The target was an MbtH-like domain-containing protein from Gammaproteobacteria, and the sequence used may represent just one domain of it. The binding site spread across beta strands, helices and the loops between them, offering a mix of exposed hydrophobic side chains, charges and free backbone groups.

Target sequence: MVVMAEELETRFVVVCNHEQQHALWPAFKPVPAGWQQVKSADSRENCLDYVNRSWTDIRPLSLQAL

The binder was a 119-residue nanobody, numbered here sequentially along its chain rather than by an antibody scheme.

Starting binder: QVKLEESGGGLVQAGRSLRLSCAASEHTFSDYIMGWFRQAPGKERESVAVISTDGGYTSYADSVKGRFTISRDNAKKTLYLQMNSLKPEDTAVYYCAAASVYALGEVSWGQGTQVTVSS

Co-folded model of the target and the binder:
Amino acid sequence: MVVMAEELETRFVVVCNHEQQHALWPAFKPVPAGWQQVKSADSRENCLDYVNRSWTDIRPLSLQAL
Amino acid sequence: QVKLEESGGGLVQAGRSLRLSCAASEHTFSDYIMGWFRQAPGKERESVAVISTDGGYTSYADSVKGRFTISRDNAKKTLYLQMNSLKPEDTAVYYCAAASVYALGEVSWGQGTQVTVSS
């Protein structure tokens, strides 16, 4: 089977937990327990840009000033 | 796990400047969102500044906007904080922190460097 070029470039989602921590996650894997998908499957570059724009305090939310 | 080492802290007079550095031991430094945090005695650790993996996005606490500048040099695996117009209320232990965009929920912290601003 020929792997589509789109599949080679779209290999990640972005996941986020209740502490507002973010990560890139392989799109073909189930989302891990305690995390939820917050960005649809996309290229590494686009998922990274999403994380870079979205995760502006890397402490767990429970330790952040409100 | 990335190891982080802060340097550049010390005693300075109000109105003067300091530059903090944080050296990282990890070859994949460009996969990390980095930040500077501080903790004054009897207070909770607070965010000072955060910088994206490529340096394209920065954020600052309101109390330091216009005075502090976060930057990074990915080739040297080093994070910086330029602190200008220092005030006594900036007195704290300053910590470097790093979060890999691939690691679920892990944040690495340095040991801290003391900054003391005298009036």

In the starting model, the nanobody's CDR3 loop lay against the target's strands, CDR2 met the helix carrying target Asn52, and CDR1 and the framework covered the stretch around target Ile58. Every structure and binding outcome below was computed, not measured. Each variant was built on, and compared with, the best design up to that point, called the working design.

## Variant 1: Y102F

With Y102F, predicted engagement of the target was essentially unchanged. In CDR3, Tyr102 had packed against target Phe12 and Leu24 and hydrogen-bonded to Arg44. Phenylalanine lost that bond but rested against all three residues, suggesting that the hydroxyl was dispensable. The starting binder remained the working design.

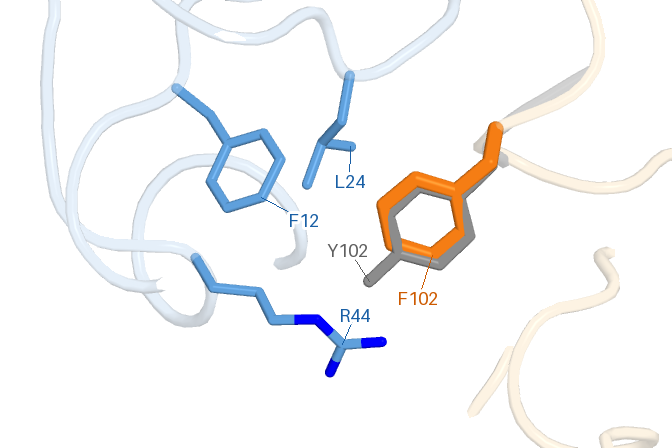
Y102F beside target Phe12, Leu24 and Arg44, with the old side chain in gray, the new one in orange and target residues in blue. In every panel, a dashed line is a polar contact in that particular model; the description keeps to bonds found in a majority of the models.

## Variant 2: I33E and V101P

Together, I33E and V101P greatly diminished predicted binding, and the variant could not be placed reliably on the target. Ile33 in CDR1 had packed against target Trp55 and Ile58. Val101 in CDR3 had touched target Leu24 and Leu48 while pairing its backbone with that of Leu24. Glutamate suits a greasy patch poorly, and proline restricts backbone pairing, so either could have been responsible.

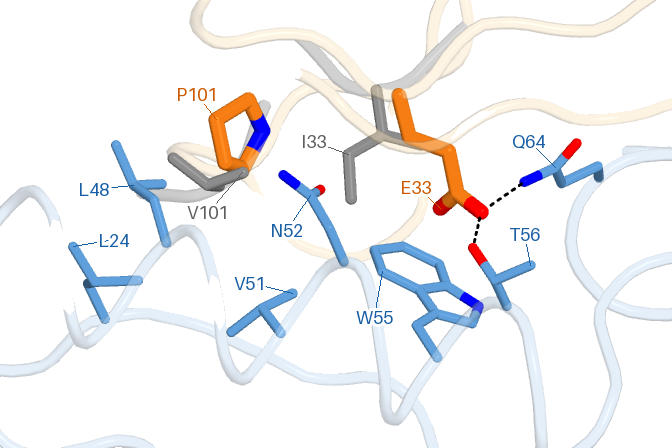
I33E and V101P, with target residues including Leu24, Leu48 and Trp55.

## Variant 3: Y102N and L104V

The modelled interaction suffered under Y102N and L104V. Asn102 kept a hydrogen bond to target Arg44 but gave up the ring's packing on Phe12 and Leu24. Also in CDR3, Leu104 had nestled among target Trp25, Pro32 and Trp35, and the shorter valine missed Pro32. The backbone bond from binder Gly105 to target Gln21 disappeared too. Reduced hydrophobic coverage was a plausible cause, though neither mutation could be singled out.

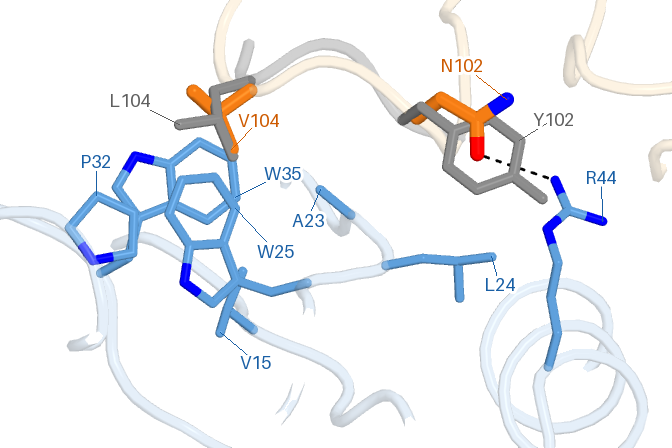
Y102N and L104V, with target residues including Leu24, Trp25, Pro32, Trp35 and Arg44.

## Variant 4: G56R and Y102F

Predicted affinity improved with G56R and Y102F. Gly56 in CDR2 had made no lasting contact, whereas arginine formed a salt bridge with target Asp49. Phe102 again packed against target Phe12, Leu24 and Arg44. Since Y102F alone had been neutral, the gain probably came from G56R, whether through the bridge or another effect of replacing glycine. Both mutations entered the working design.

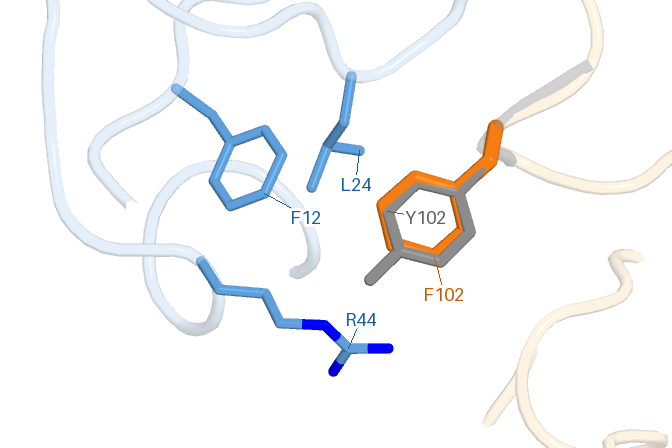
Y102F with target Phe12, Leu24 and Arg44.

## Variant 5: V107G

With V107G in place, the binder was predicted to outbind the working design. Val107 in CDR3 had by now been resting on target Pro60. Glycine made no steady contact, and binder Gly105 lost its backbone bond to target Gln21. These losses did not explain the gain, though a more flexible loop may have settled more comfortably. V107G was carried forward.

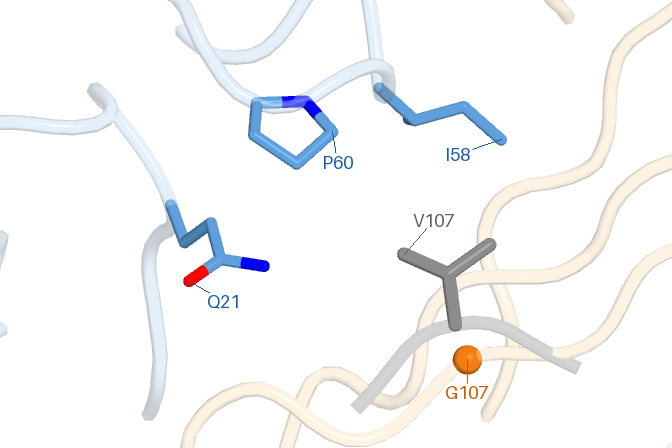
V107G near target Gln21, Ile58 and Pro60.

## Variant 6: I33V

The complex was expected to be less stable with I33V. Valine still touched target Trp55 and Ile58, and framework Trp109 even gained contact with target Leu63. The contacts showed no obvious defect, but valine is a carbon smaller than isoleucine and may have filled the space less snugly.

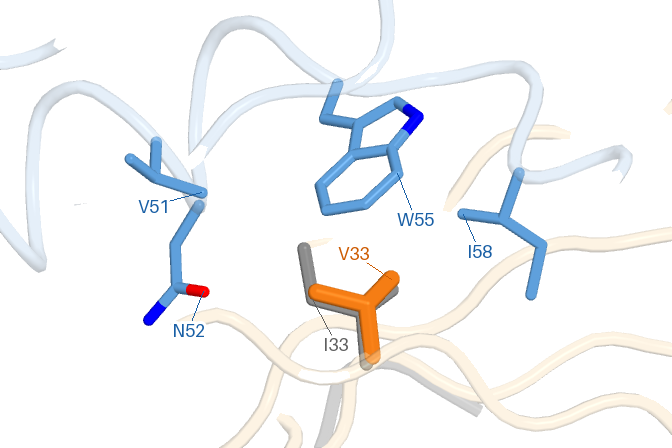
I33V with target Val51, Asn52, Trp55 and Ile58.

## Variant 7: G35T and Y57E

Predicted engagement waned sharply with G35T and Y57E. In CDR1, Thr35 packed against target Ile58, which glycine had only grazed. In CDR2, Tyr57 had hydrogen-bonded to target Asp49 and lain across Asn52 and Arg53, while glutamate merely brushed the latter two. Losing the ring and placing a negative charge near Asp49 could explain the drop, but crowding by threonine could not be excluded.

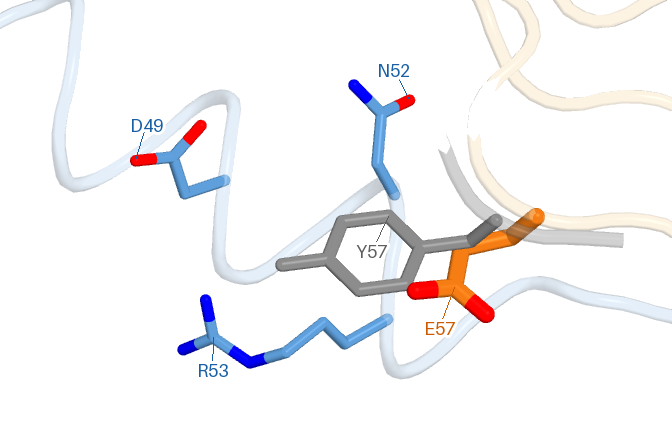
Y57E with target Asp49, Asn52 and Arg53.

## Variant 8: V101I

V101I diminished modelled binding. Isoleucine preserved the backbone pairing with target Leu24 but lost the packing that valine made against Leu24, Leu48 and Val51 in the working design. That a larger side chain touched less suggested a closely fitted space that could not accommodate the extra carbon in the same arrangement.

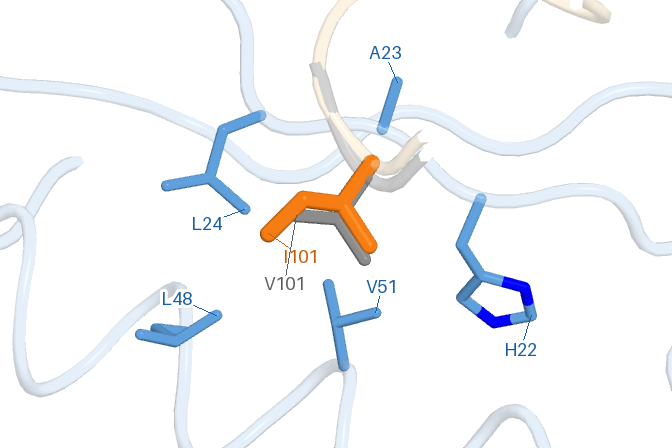
V101I with target residues including Leu24, Leu48 and Val51.

## Variant 9: I33A

The predicted interaction suffered with I33A. Alanine lost target Trp55 and scarcely reached Ile58, and binder Ser59 no longer hydrogen-bonded to the backbone of target Thr56. As with valine, a smaller side chain seemed to leave this hydrophobic patch underfilled.

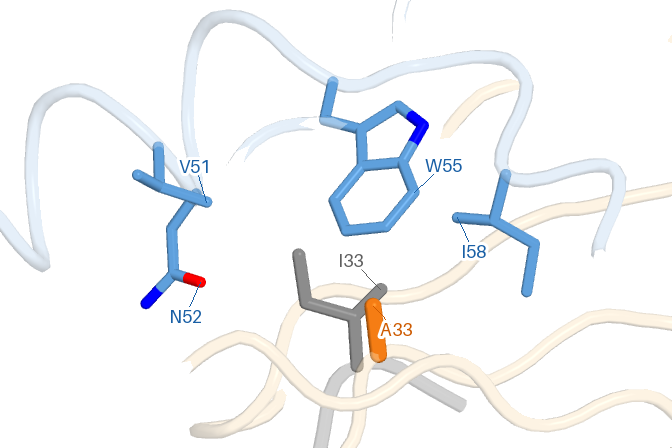
I33A with target Val51, Asn52, Trp55 and Ile58.

## Variant 10: I33F

Computed affinity was severely compromised by I33F. The ring kept target Trp55 but traded Ile58 for Val51 and Asn52, and its neighbors shifted. Binder Phe37 lost target Ile58, Thr53 stopped packing on Asn52, and Tyr57 lost its bond to Asp49. New contacts from binder Asp54 to target Asn52 and from binder Phe102 to target Phe12 did not compensate. Phenylalanine was probably too bulky for a space that isoleucine fitted well.

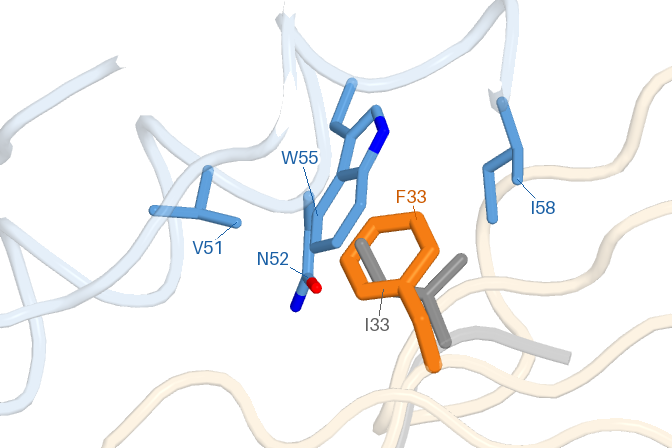
I33F with target Val51, Asn52, Trp55 and Ile58.

## Variant 11: R56K

With R56K, the binder was predicted to roughly match the working design, which kept its arginine. Lysine retained the positive charge but formed no steady contact with target Asp49. The salt bridge itself therefore seemed inessential. The earlier gain may instead have reflected a general attraction to that acidic region, or simply the replacement of a flexible glycine.

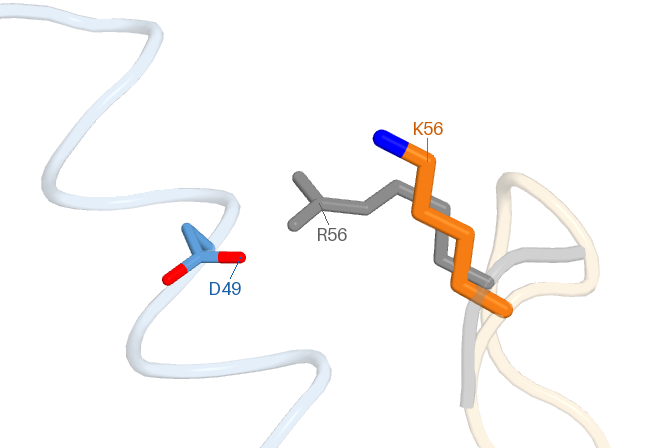
R56K near target Asp49.

## Variant 12: Y57N

Y57N was expected to make the complex less stable. Asparagine lost tyrosine's hydrogen bond to target Asp49 and only skimmed Asn52 and Arg53. This isolated change supported the idea that position 57 benefited from a long aromatic side chain, able to lie along the helix and deliver a hydroxyl to Asp49.

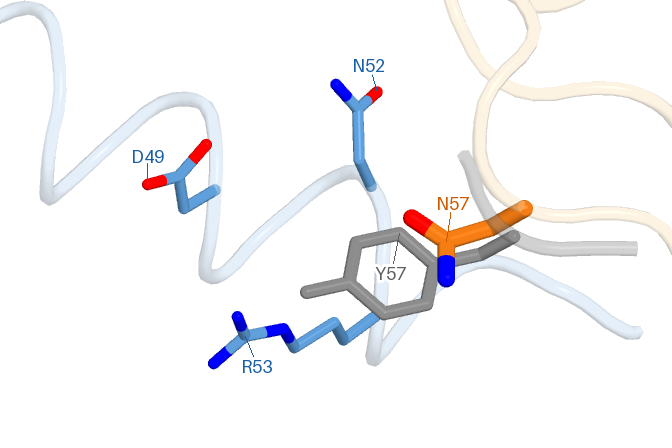
Y57N with target Asp49, Asn52 and Arg53.

## Variant 13: L104Y and G105W

Modelled engagement fell steeply with L104Y and G105W. Tyr104 kept only target Trp35, losing leucine's contacts with Trp25 and Pro32. Trp105 packed against target Gln21 and Trp55, where glycine had grazed Gln21 and Trp35, and binder Val101 stopped packing on target Leu24. Adjacent large rings may have pushed CDR3 out of position, though their separate effects were unknown.

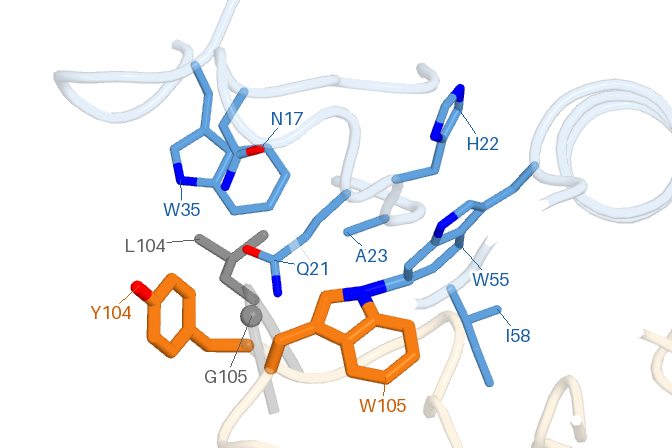
L104Y and G105W, with target residues including Gln21, Trp35 and Trp55.

## Variant 14: T53G and L104M

T53G and L104M greatly diminished predicted binding. Thr53 in CDR2 had gripped target Asn52 through packing and through backbone and side-chain hydrogen bonds, while glycine hardly touched it. Met104 kept leucine's partners and added target Val15. Elsewhere, binder Asp54 bonded to target Asn52 and Trp109 reached Leu66, but Val101 lost Leu48. The loosened hold on Asn52 looked the likelier cause, although methionine was never tested alone.

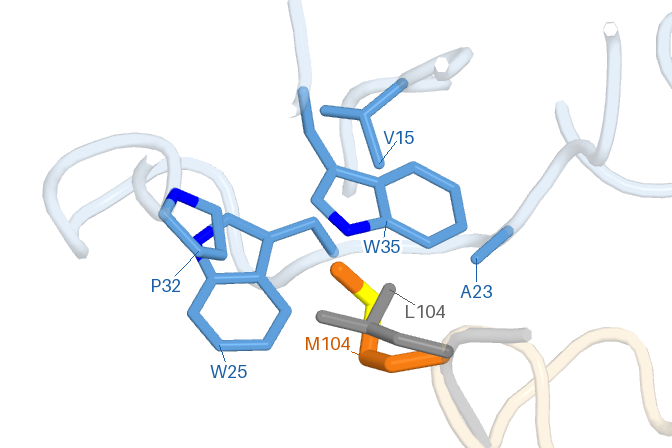
L104M with target residues including Val15, Trp25, Pro32 and Trp35.

## Variant 15: V101G

The predicted interaction suffered badly with V101G, and no reliable bound arrangement emerged. Glycine removed the side chain that had packed against target Leu24, Leu48 and Val51, and its flexibility may also have undermined the backbone pairing with Leu24. Alongside the isoleucine result, this pointed to a narrow size preference centered on valine.

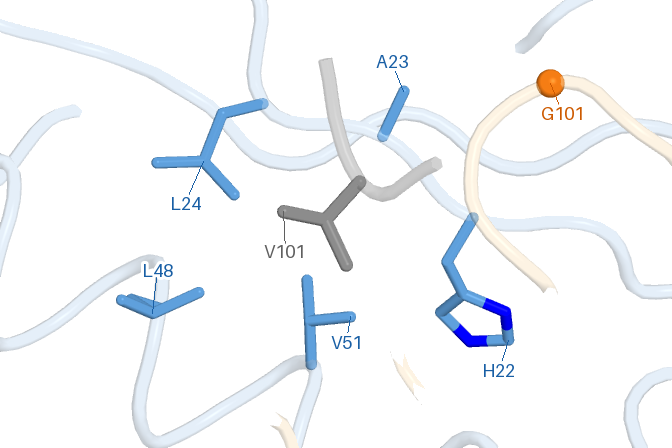
V101G laid onto the earlier design's pose, with target residues including Leu24, Leu48 and Val51.

## Variant 16: V50Y

Predicted affinity was compromised by V50Y. Val50 in CDR2 had packed against target Thr56. Tyrosine kept that contact and added a hydrogen bond to the backbone of target Asn52, but binder Ser59 lost its bond to the Thr56 backbone. The ring may have gained its own contact by crowding a neighbor.

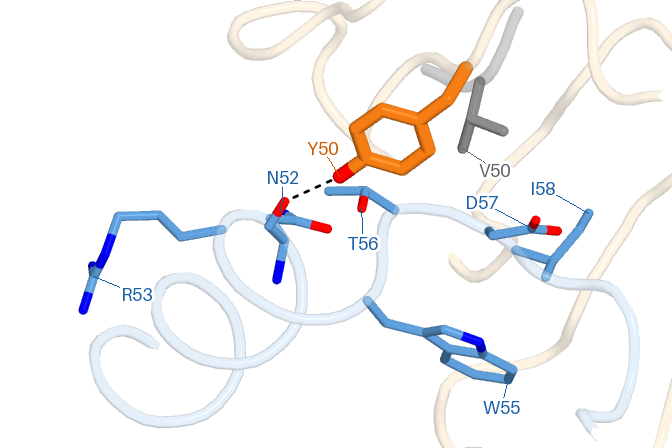
V50Y with target residues including Asn52, Thr56, Asp57 and Ile58.

## Variant 17: V50N

With V50N, the binder was predicted to outperform the working design. Asparagine retained contact with target Thr56, extended it to Asp57 and hydrogen-bonded to the backbone of Ile58. Framework Ser47 also gained a hydrogen bond to target Asp57. A compact amide apparently satisfied this loop's polar groups without the bulk of tyrosine. V50N joined the working design.

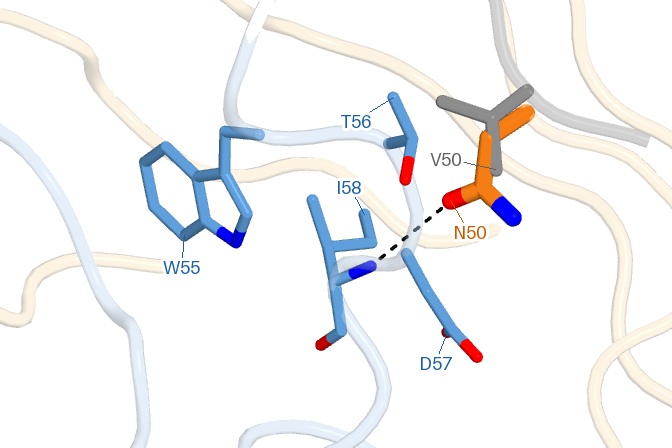
V50N with target Trp55, Thr56, Asp57 and Ile58.

## Variant 18: S52K and L104Y

The complex was expected to be far less stable with S52K and L104Y, and the model found no convincing placement for the binder. Ser52 in CDR2 had sat against target Asn52, and Leu104 among target Trp25, Pro32 and Trp35. Both replacements were larger and could have overfilled their spaces, so neither could be blamed alone.

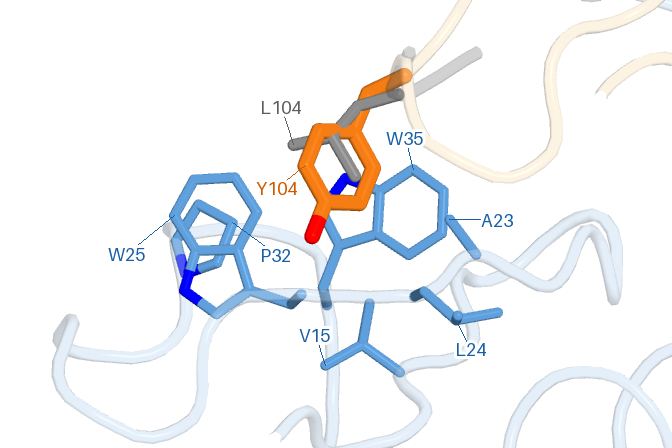
L104Y with target residues including Trp25, Pro32 and Trp35.

## Variant 19: S52N

Predicted engagement dropped sharply with S52N. The new asparagine still touched target Asn52, but binder Thr53 lost its packing there, and binder Ser47 and Asn50 both lost target Asp57. Binder Phe102 regained target Phe12, which was not enough. Even a modest enlargement at position 52 seemed to lever CDR2 and the nearby framework out of place.

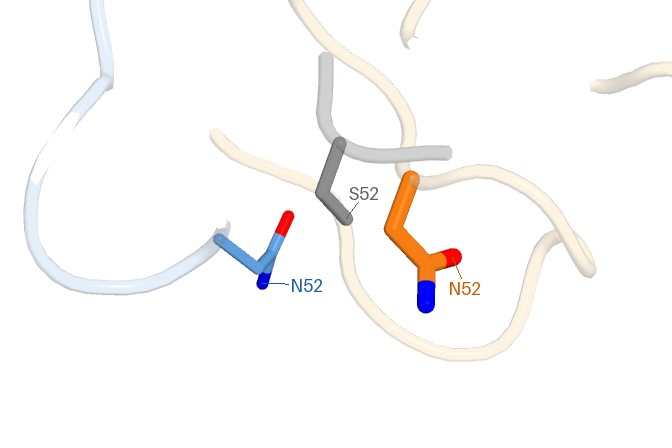
S52N beside target Asn52.

## The final design

The best design overall was variant 17, carrying V50N, G56R, Y102F and V107G. It was predicted to bind far better than the starting nanobody, and its interface was modelled with confidence.

Final binder: QVKLEESGGGLVQAGRSLRLSCAASEHTFSDYIMGWFRQAPGKERESVANISTDGRYTSYADSVKGRFTISRDNAKKTLYLQMNSLKPEDTAVYYCAAASVFALGEGSWGQGTQVTVSS

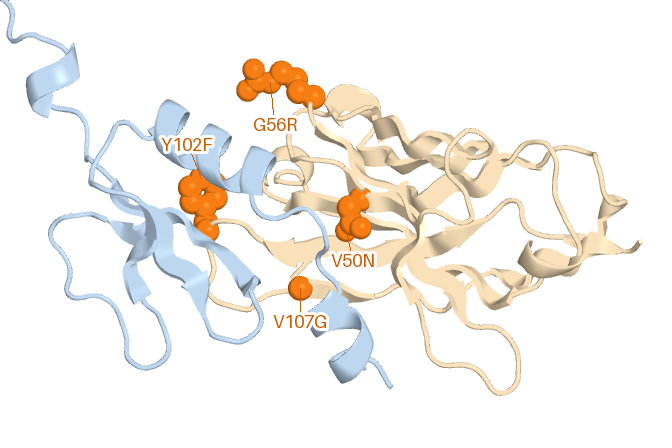
The whole final complex, with the target in pale blue, the binder in pale orange and side chains that differ from the start as orange spheres.

## What this target wants from a binder

The predictions favored hydrophobic side chains of just the right size. Binder Ile33 suited target Trp55 and Ile58 better than smaller or larger replacements. Val101 fitted among target Leu24, Leu48 and Val51 while pairing with the Leu24 backbone. Leu104 suited the pocket of target Trp25, Pro32 and Trp35, although its replacements were only tested in combination. Either tyrosine or phenylalanine served at 102. Binder Phe37, Arg45, Ala99 and Trp109 added packing along the target's C-terminal stretch but were never varied.

In CDR2, the predictions favored well-placed polar groups: asparagine at 50 for the loop from target Thr56 to Ile58, a small serine at 52 and probably threonine at 53 for target Asn52, and tyrosine at 57 for target Asp49, Asn52 and Arg53. Arginine and lysine did about equally well at 56. In CDR3, glycine was preferred to valine at 107, for reasons the contacts left unclear.

The models argued against resizing positions 33 and 101, enlarging 52, putting a bulky ring at 50 or removing the ring at 57, and more tentatively against large aromatics at 104 and 105. A new contact was no guarantee of better predicted binding, especially when neighboring residues lost theirs.